# Side-Chain Substitutions in a Nanobody Directed at an Archaeal CoA Transferase

The target is a CoA transferase from Archaea, possibly a single domain of it: MPYRAFQAADGEVAIAVGSDAQWAKLVAALELTLPEDAEWSTNPSRVTDRVRVETCVAKAVAPLTRAEVEARLVGVPCAPVNRILEALDDAQAKATGARIETDGVPHVASPHRFHT

The starting nanobody, numbered sequentially along its chain rather than by an antibody scheme: EVQLVESGGGLVQAGGSLRLSCVASGITISNRALAWYRQPPGNERDWVATIWGGIPVAADSVKGRFTVSRDNAKNTLYLQMNSLEPEDTATYYCWDFNRRIWGQGTLVTVSS

Computed backbone of the complex, before any changes:
């Protein structure tokens, strides 16, 4: 962790830290200010202190655009959330009146939203 | 008072090796995210390597050539630099992510 969306200046960006090495890259790239007592070198330690970890990352992301976050986080999985949601919402709107709900297809659902 | 003091820089020929030291005072380094950065002449500071929780991570540009380590008894962070290239010429800084402090830097010059 972290493995979630964060609010950037121009929308949300999803960040998915899959290893402790990716975490160390993120800390350097976003120039995080770590609490004095932060022992966040391992995923279990970050999970134990999830709220402070996520707050620290959120503060660093908030002033950046989603593009700036992507440019800084080379080697750390991240993508703008709004582009994904905008594409899904547009396809869903076009299908609203005619679409029968079908599981397992690229789904743009009625009644409004599907999630797994 | 927290201080970081780098040493070990100097002139070295390409292909050579050098070990930098960063002695910390006012903190215990074993629990901290400590890093080496470098500033090439006329350029911005670049991240080189971090050690945190005993786990070293290095930038791709130096991976396999540079190794960060620490000696908790001496409260000292090290950077072992092997296979040095002229592009490694820079002032090298120690950085503490928790206090956001820099050392004074130590100059490394790699000649061809």
């Amino acid at each position: 962790m972290p493995y979630r969306a964060f609010q950037a200046a121009d929308g949300e960006v999803a960040i998915a830290v899959g290893s402790d090495a990716q975490w160390a890259k993120l800390v350097a790239a976003l120039e995080l200010t770590l609490p004095e007592d932060a022992e966040w070198s391992t995923n279990p330690s970050r999970v134990t202190d999830r709220v402070r970890v996520e707050t620290c990352v959120a503060k660093a992301v908030a002033p950046l655009t989603r593009a700036e976050v992507e440019a800084r986080l080379v080697g750390v999985p991240c993508a703008p959330v709004n582009r994904i949601l905008e594409a899904l919402d547009d396809a869903q709107a076009k299908a609203t009146g005619a679409r029968i709900e079908t599981d397992g297809v690229p789904h743009v659902a009625s009644p409004h939203r599907f999630h797994t | 008072e927290v201080q970081l003091v780098e040493s070990g820089g100097g002139l070295v020929q390409a292909g050579g090796s050098l070990r930098l030291s960063c002695v910390a005072s006012g903190i215990t380094i074993s629990n901290r995210a400590l890093a080496w950065y470098r500033q090439p002449p006329g350029n911005e500071r670049d991240w080189v390597a971090t050690i945190w929780g005993g786990i070293p991570v290095a930038a791709d540009s130096v991976k396999g050539r540079f190794t960060v380590s620490r000696d908790n008894a001496k409260n000292t962070l090290y950077l072992q630099m092997n296979s040095l290239e002229p592009e490694d010429t820079a002032t090298y800084y120690c950085w503490d992510f928790n206090r956001r402090i820099w050392g004074q830097g130590t100059l490394v010059t790699v000649s061809s």

All structures and binding effects described here are computed, and none has been measured.

## 1. F97G and R100P

The substitutions F97G and R100P, both in the binder's CDR3, are together predicted to weaken binding. They remove an aromatic ring and a positive charge from the loop, but neither the starting design nor this candidate can be placed reliably on the target, so contacts offer no explanation. The starting design remains the parent sequence.

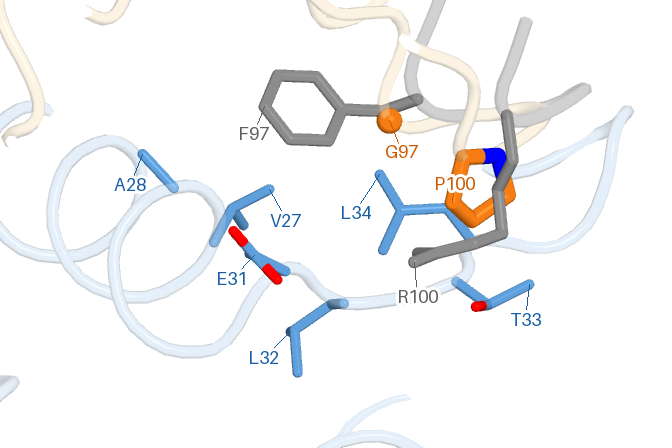
F97G and R100P near target Val27, Ala28 and Glu31 to Leu34, with old side chains in gray, new ones in orange and target residues in blue. Each close-up shows one of several predicted models, with close polar atoms joined by dashes; only those that persist from model to model count as bonds in the text.

## 2. N98S

With N98S in CDR3, the nanobody is predicted to bind more tightly. A well-defined binding mode now appears, in which the binder's Ser98 hydrogen-bonds to the backbone of target Leu34 and Pro35 and rests against Glu36. A small hydroxyl side chain probably suits this close approach to the main chain of a target loop. The candidate becomes the parent sequence.

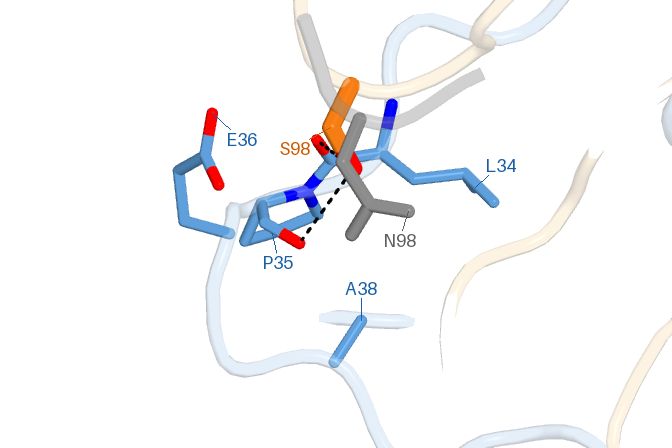
N98S beside target Leu34, Pro35, Glu36 and Ala38.

## 3. W52Y

The modelled interface improves when CDR2 receives W52Y. Like the tryptophan it replaces, the binder's Tyr52 lies against target Trp23, Val27, Leu34, Trp40 and Ser41, and it adds a hydrogen bond to the backbone of Trp40. Tyrosine seems to offer both a ring for this largely hydrophobic patch and a polar group for its edge. Elsewhere, binder Ile55 gains contact with target Asp20 and Ala21, while binder Trp47 loses contact with Lys25. Tyr52 is carried forward.

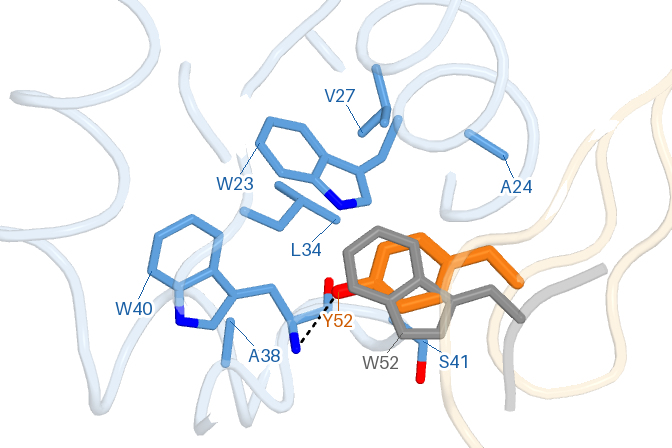
W52Y among target Trp23, Val27, Leu34, Trp40 and Ser41.

## 4. R99E

R99E, a charge reversal in CDR3, is expected to reduce affinity. The binder's Arg99 lies against target Glu36 and forms a salt bridge with it, whereas Glu99 brings a negative charge close to that same carboxylate. Exchanging attraction for repulsion is the likely cost, and the parent sequence keeps its arginine.

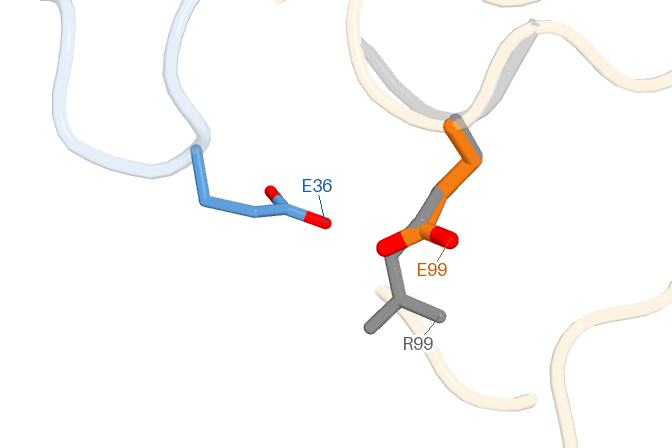
R99E next to target Glu36.

## 5. I55T and R99K

A candidate combining I55T in CDR2 with R99K in CDR3 is superior by the score. Binder Thr55 touches target Asp20 and Ala21 as isoleucine does, and Lys99 preserves both the packing and the salt bridge with Glu36. A smaller, more polar residue may be better suited to the neighborhood of Asp20, but the unchanged contacts do not explain the gain, and neither substitution can be credited alone. Both enter the parent sequence.

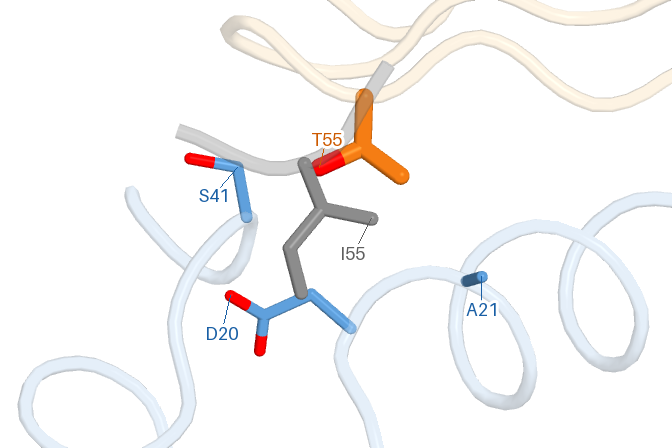
I55T beside target Asp20, Ala21 and Ser41.

## 6. V57T

After V57T in CDR2, the nanobody is predicted to bind much more weakly. The binder's Val57 sits against Ala21, Ala24 and Lys25 on a target helix, and threonine keeps only the latter two. The side chains are nearly the same shape, so the penalty plausibly comes from putting a hydroxyl in place of a methyl on an alanine-rich surface with little to satisfy it. Val57 stays.

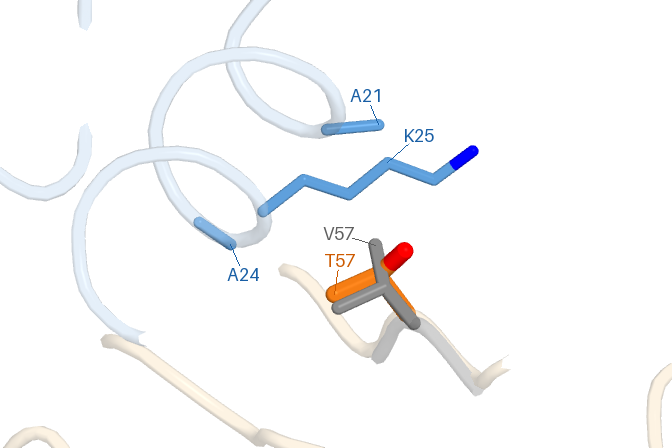
V57T against target Ala21, Ala24 and Lys25.

## 7. G53R

The CDR2 substitution G53R makes the modelled interface deteriorate sharply. Binder Gly53 only grazes target Ser41, while Arg53 reaches Glu39, packs against it and forms a salt bridge. These apparently favorable contacts do not account for the result. One possibility is that the loop needs the small size or backbone freedom of glycine, which the parent sequence retains.

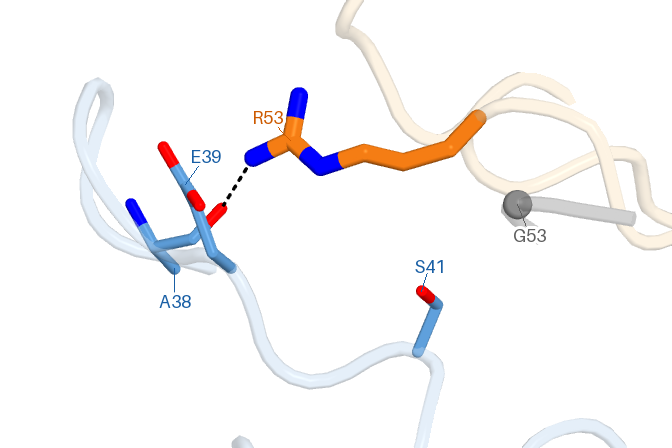
G53R near target Ala38, Glu39 and Ser41.

## 8. G53A and S98N

Pairing G53A with S98N gives a candidate that is far inferior by the score. Binder Ala53 makes the same marginal contact with target Ser41 as glycine. In the parent sequence, Ser98 bonds to the backbone of target Leu34 and touches Glu36; Asn98 bonds to the backbone of Leu34 and Pro35 but loses the Glu36 contact. Either substitution could be responsible, since both leaving Gly53 and having Asn98 have already fared poorly. Neither is kept.

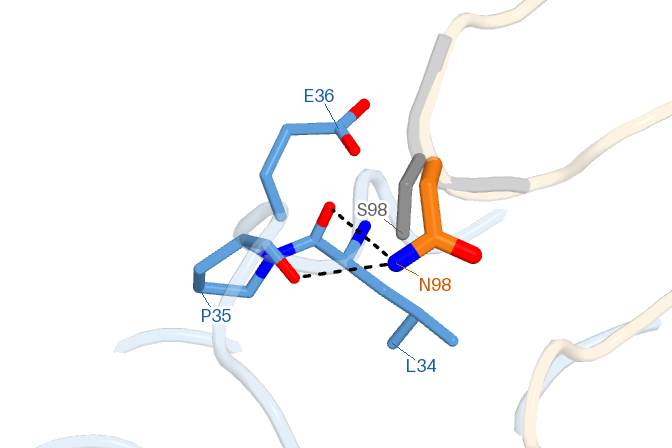
S98N beside target Leu34, Pro35 and Glu36.

## 9. Y52W and S98D

Y52W and S98D together are expected to reduce affinity greatly, and the candidate has no reliable position on the target. Tryptophan lacks the hydroxyl of binder Tyr52, while aspartate puts a negative charge where Ser98 meets the backbone of target Leu34 and the acidic Glu36. Because Trp52 supports a defined complex in the second candidate, Asp98 is the more likely disruptor, although it is not tested alone. The parent sequence is unchanged.

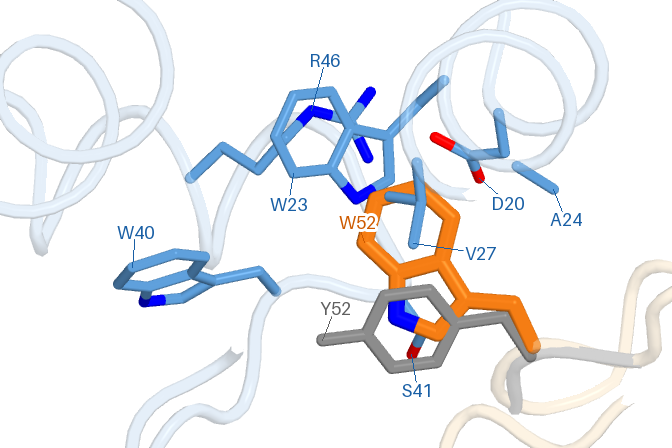
Y52W, overlaid on the parent's binding mode, with target Trp23, Ala24, Val27, Trp40 and Ser41.

## 10. N31K and Y52H

The nanobody carrying N31K in CDR1 and Y52H in CDR2 is predicted to bind more weakly. Binder Asn31 has no consistent partner, and Lys31 gains a salt bridge with target Glu39. His52, however, touches only target Trp40 and Ser41, giving up Trp23, Val27, Leu34 and the backbone hydrogen bond. The loss of hydrophobic packing by this smaller, more polar ring may outweigh the new ion pair. Both substitutions are discarded.

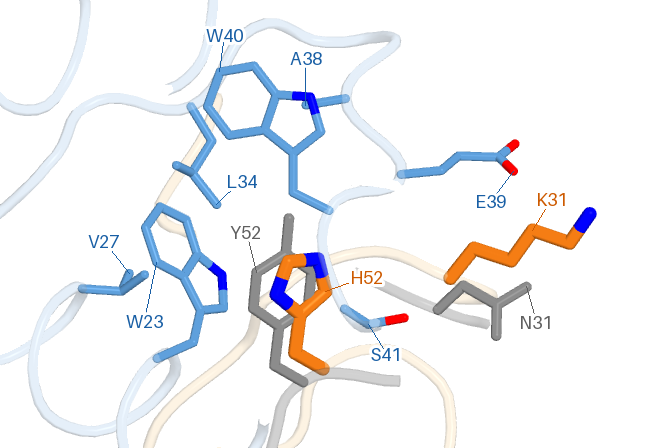
Y52H and N31K with target Trp23, Val27, Leu34, Glu39, Trp40 and Ser41.

## 11. T55N and S98I

The modelled interface deteriorates with T55N and S98I. Binder Asn55 stays against target Asp20 but leaves Ala21. Ile98 packs against Leu34, Pro35 and Glu36, yet its side chain cannot replace serine's hydrogen bond. Target Glu36 also loses its salt bridge with binder Arg32 and its packing with Lys99. Bulk at position 98 may disturb this polar network, though the two effects cannot be separated. The parent sequence stands.

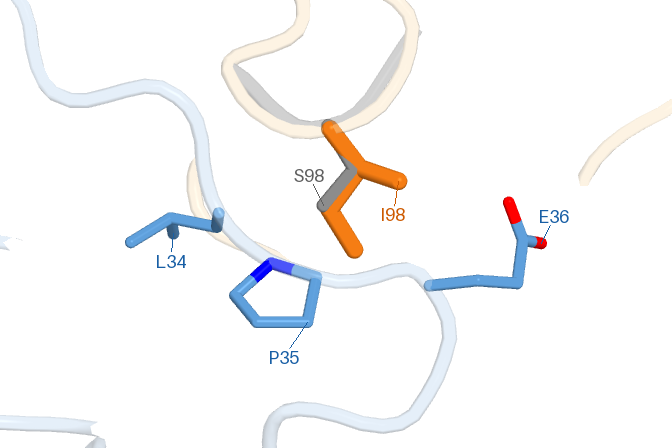
S98I against target Leu34, Pro35 and Glu36.

## 12. V57E

A large reduction in affinity is expected from V57E. Binder Glu57 keeps contact with target Lys25 but abandons Ala21 and Ala24, and the binder's Lys63 now lies close to the like-charged Lys25. Taken with V57T, the result suggests that this helical face needs a nonpolar partner, even though a nearby lysine might seem to invite an acid. Valine is again retained.

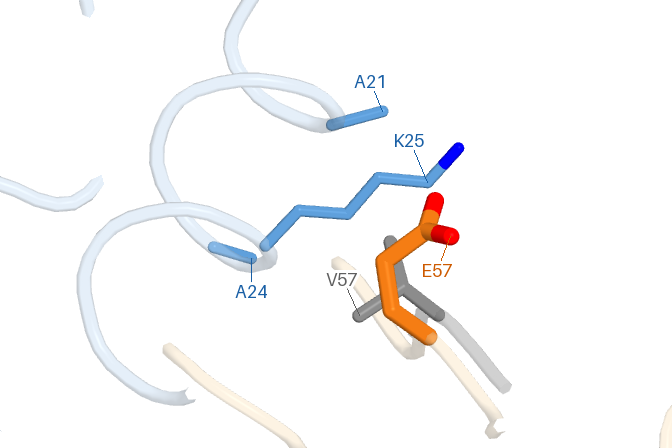
V57E near target Ala21, Ala24 and Lys25.

## 13. R32H and Y52P

R32H in CDR1, combined with Y52P, is far inferior by the score, and no dependable binding mode remains. The candidate gives up the arginine that pairs with target Glu36 and the ring that covers the patch around Trp23 and Trp40. Histidine is shorter than arginine and mostly uncharged, and proline may also distort CDR2, so either substitution could contribute. Neither passes into the parent sequence.

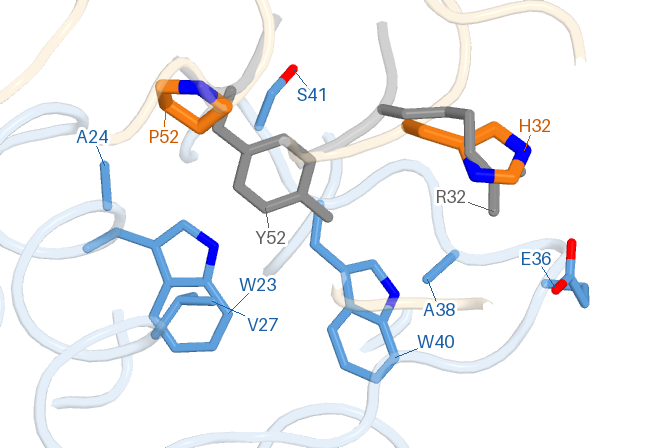
Y52P and R32H, superimposed on the parent's binding mode, with target Trp23, Val27, Glu36 and Trp40.

## 14. T50I and P56T

Two CDR2 substitutions, T50I and P56T, are jointly expected to enhance affinity. Binder Thr50 only skims target Ala24 and Ala28, whereas Ile50 packs against both and against Val27. Position 56 has no stable target contact before or after. In the binder's framework, Tyr37 gains a hydrogen bond to the backbone of target Ala28 and contact with Glu31, and Trp47 regains Lys25; binder Val57 meanwhile loses Ala24.

Fuller hydrophobic coverage of the helix is a reasonable explanation, but removing the proline could also help by letting the loop adjust. Both substitutions are carried forward.

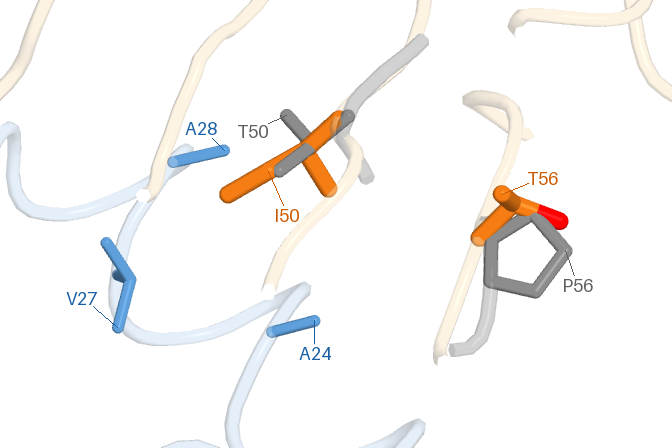
T50I and P56T with target Ala24, Val27 and Ala28.

## 15. Y52K

With Y52K, the nanobody is predicted to bind far more weakly and can no longer be positioned with confidence. This single substitution isolates the importance of the binder's Tyr52. A flexible, charged lysine is presumably a poor replacement for a broad ring against target Trp23, Val27, Leu34 and Trp40. The parent sequence keeps tyrosine.

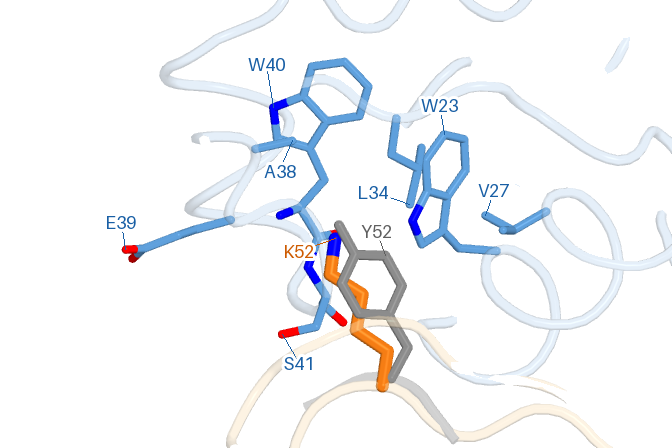
Y52K, overlaid on the parent's binding mode, among target Trp23, Val27, Leu34, Trp40 and Ser41.

## 16. F97G

F97G on its own leaves predicted affinity essentially unchanged. The binder's Phe97 lies against target Val27, Ala28, Glu31 and Leu34 and makes a main-chain hydrogen bond with Leu34. Glycine keeps only that bond, and binder Ser98 loses its own bond to Leu34. However, binder Trp95 gains contact with Val27 and Glu31, and Tyr37 with Ala28, so neighboring rings appear to compensate. With no advantage to the candidate, Phe97 remains.

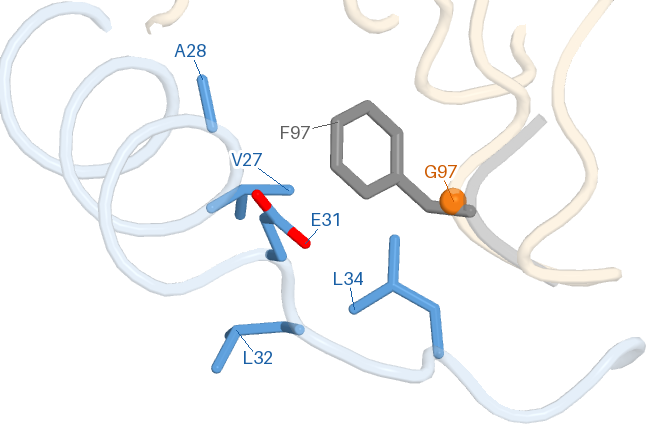
F97G beside target Val27, Ala28, Glu31 and Leu34.

## What the target asks of a binder

The best design overall is the fourteenth candidate, carrying T50I, Y52 in place of tryptophan, I55T, P56T, N98S and R99K: EVQLVESGGGLVQAGGSLRLSCVASGITISNRALAWYRQPPGNERDWVAIIYGGTTVAADSVKGRFTVSRDNAKNTLYLQMNSLEPEDTATYYCWDFSKRIWGQGTLVTVSS

It has a confidently modelled interface and is predicted to bind far more tightly than the starting design.

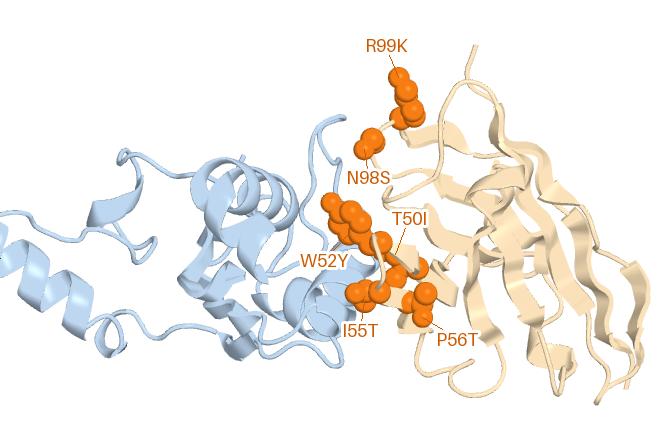
The whole final complex, with the target in pale blue, the binder in pale orange and side chains that differ from the start as orange spheres.

On the target's helical surface from Ala21 to Ala29, the predictions favor nonpolar side chains, supplied by the binder's Trp47, Ile50 and Val57, with Thr55 and Tyr37 at the margins. The adjoining patch of Trp23, Val27, Leu34 and Trp40 is best served by tyrosine at binder position 52, which combines aromatic packing with a backbone hydrogen bond.

Along the target loop from Glu31 to Glu36, the models favor hydrogen bonding and positive charge. Binder Phe97, Ser98 and Arg100 bond to the exposed backbone, and Arg100 also to Thr33. Position 98 does best with a small hydroxyl side chain, while the ring at 97 appears dispensable. Binder Arg32 and Lys99 pair with Glu36, although Asp96 remains as a nearby like charge.

The predictions argue against polar residues at binder position 57, an acid at 99 and probably at 98, and the loss of the large ring at 52. They also favor keeping Gly53, and neither candidate that adds a salt bridge to target Glu39 comes out ahead.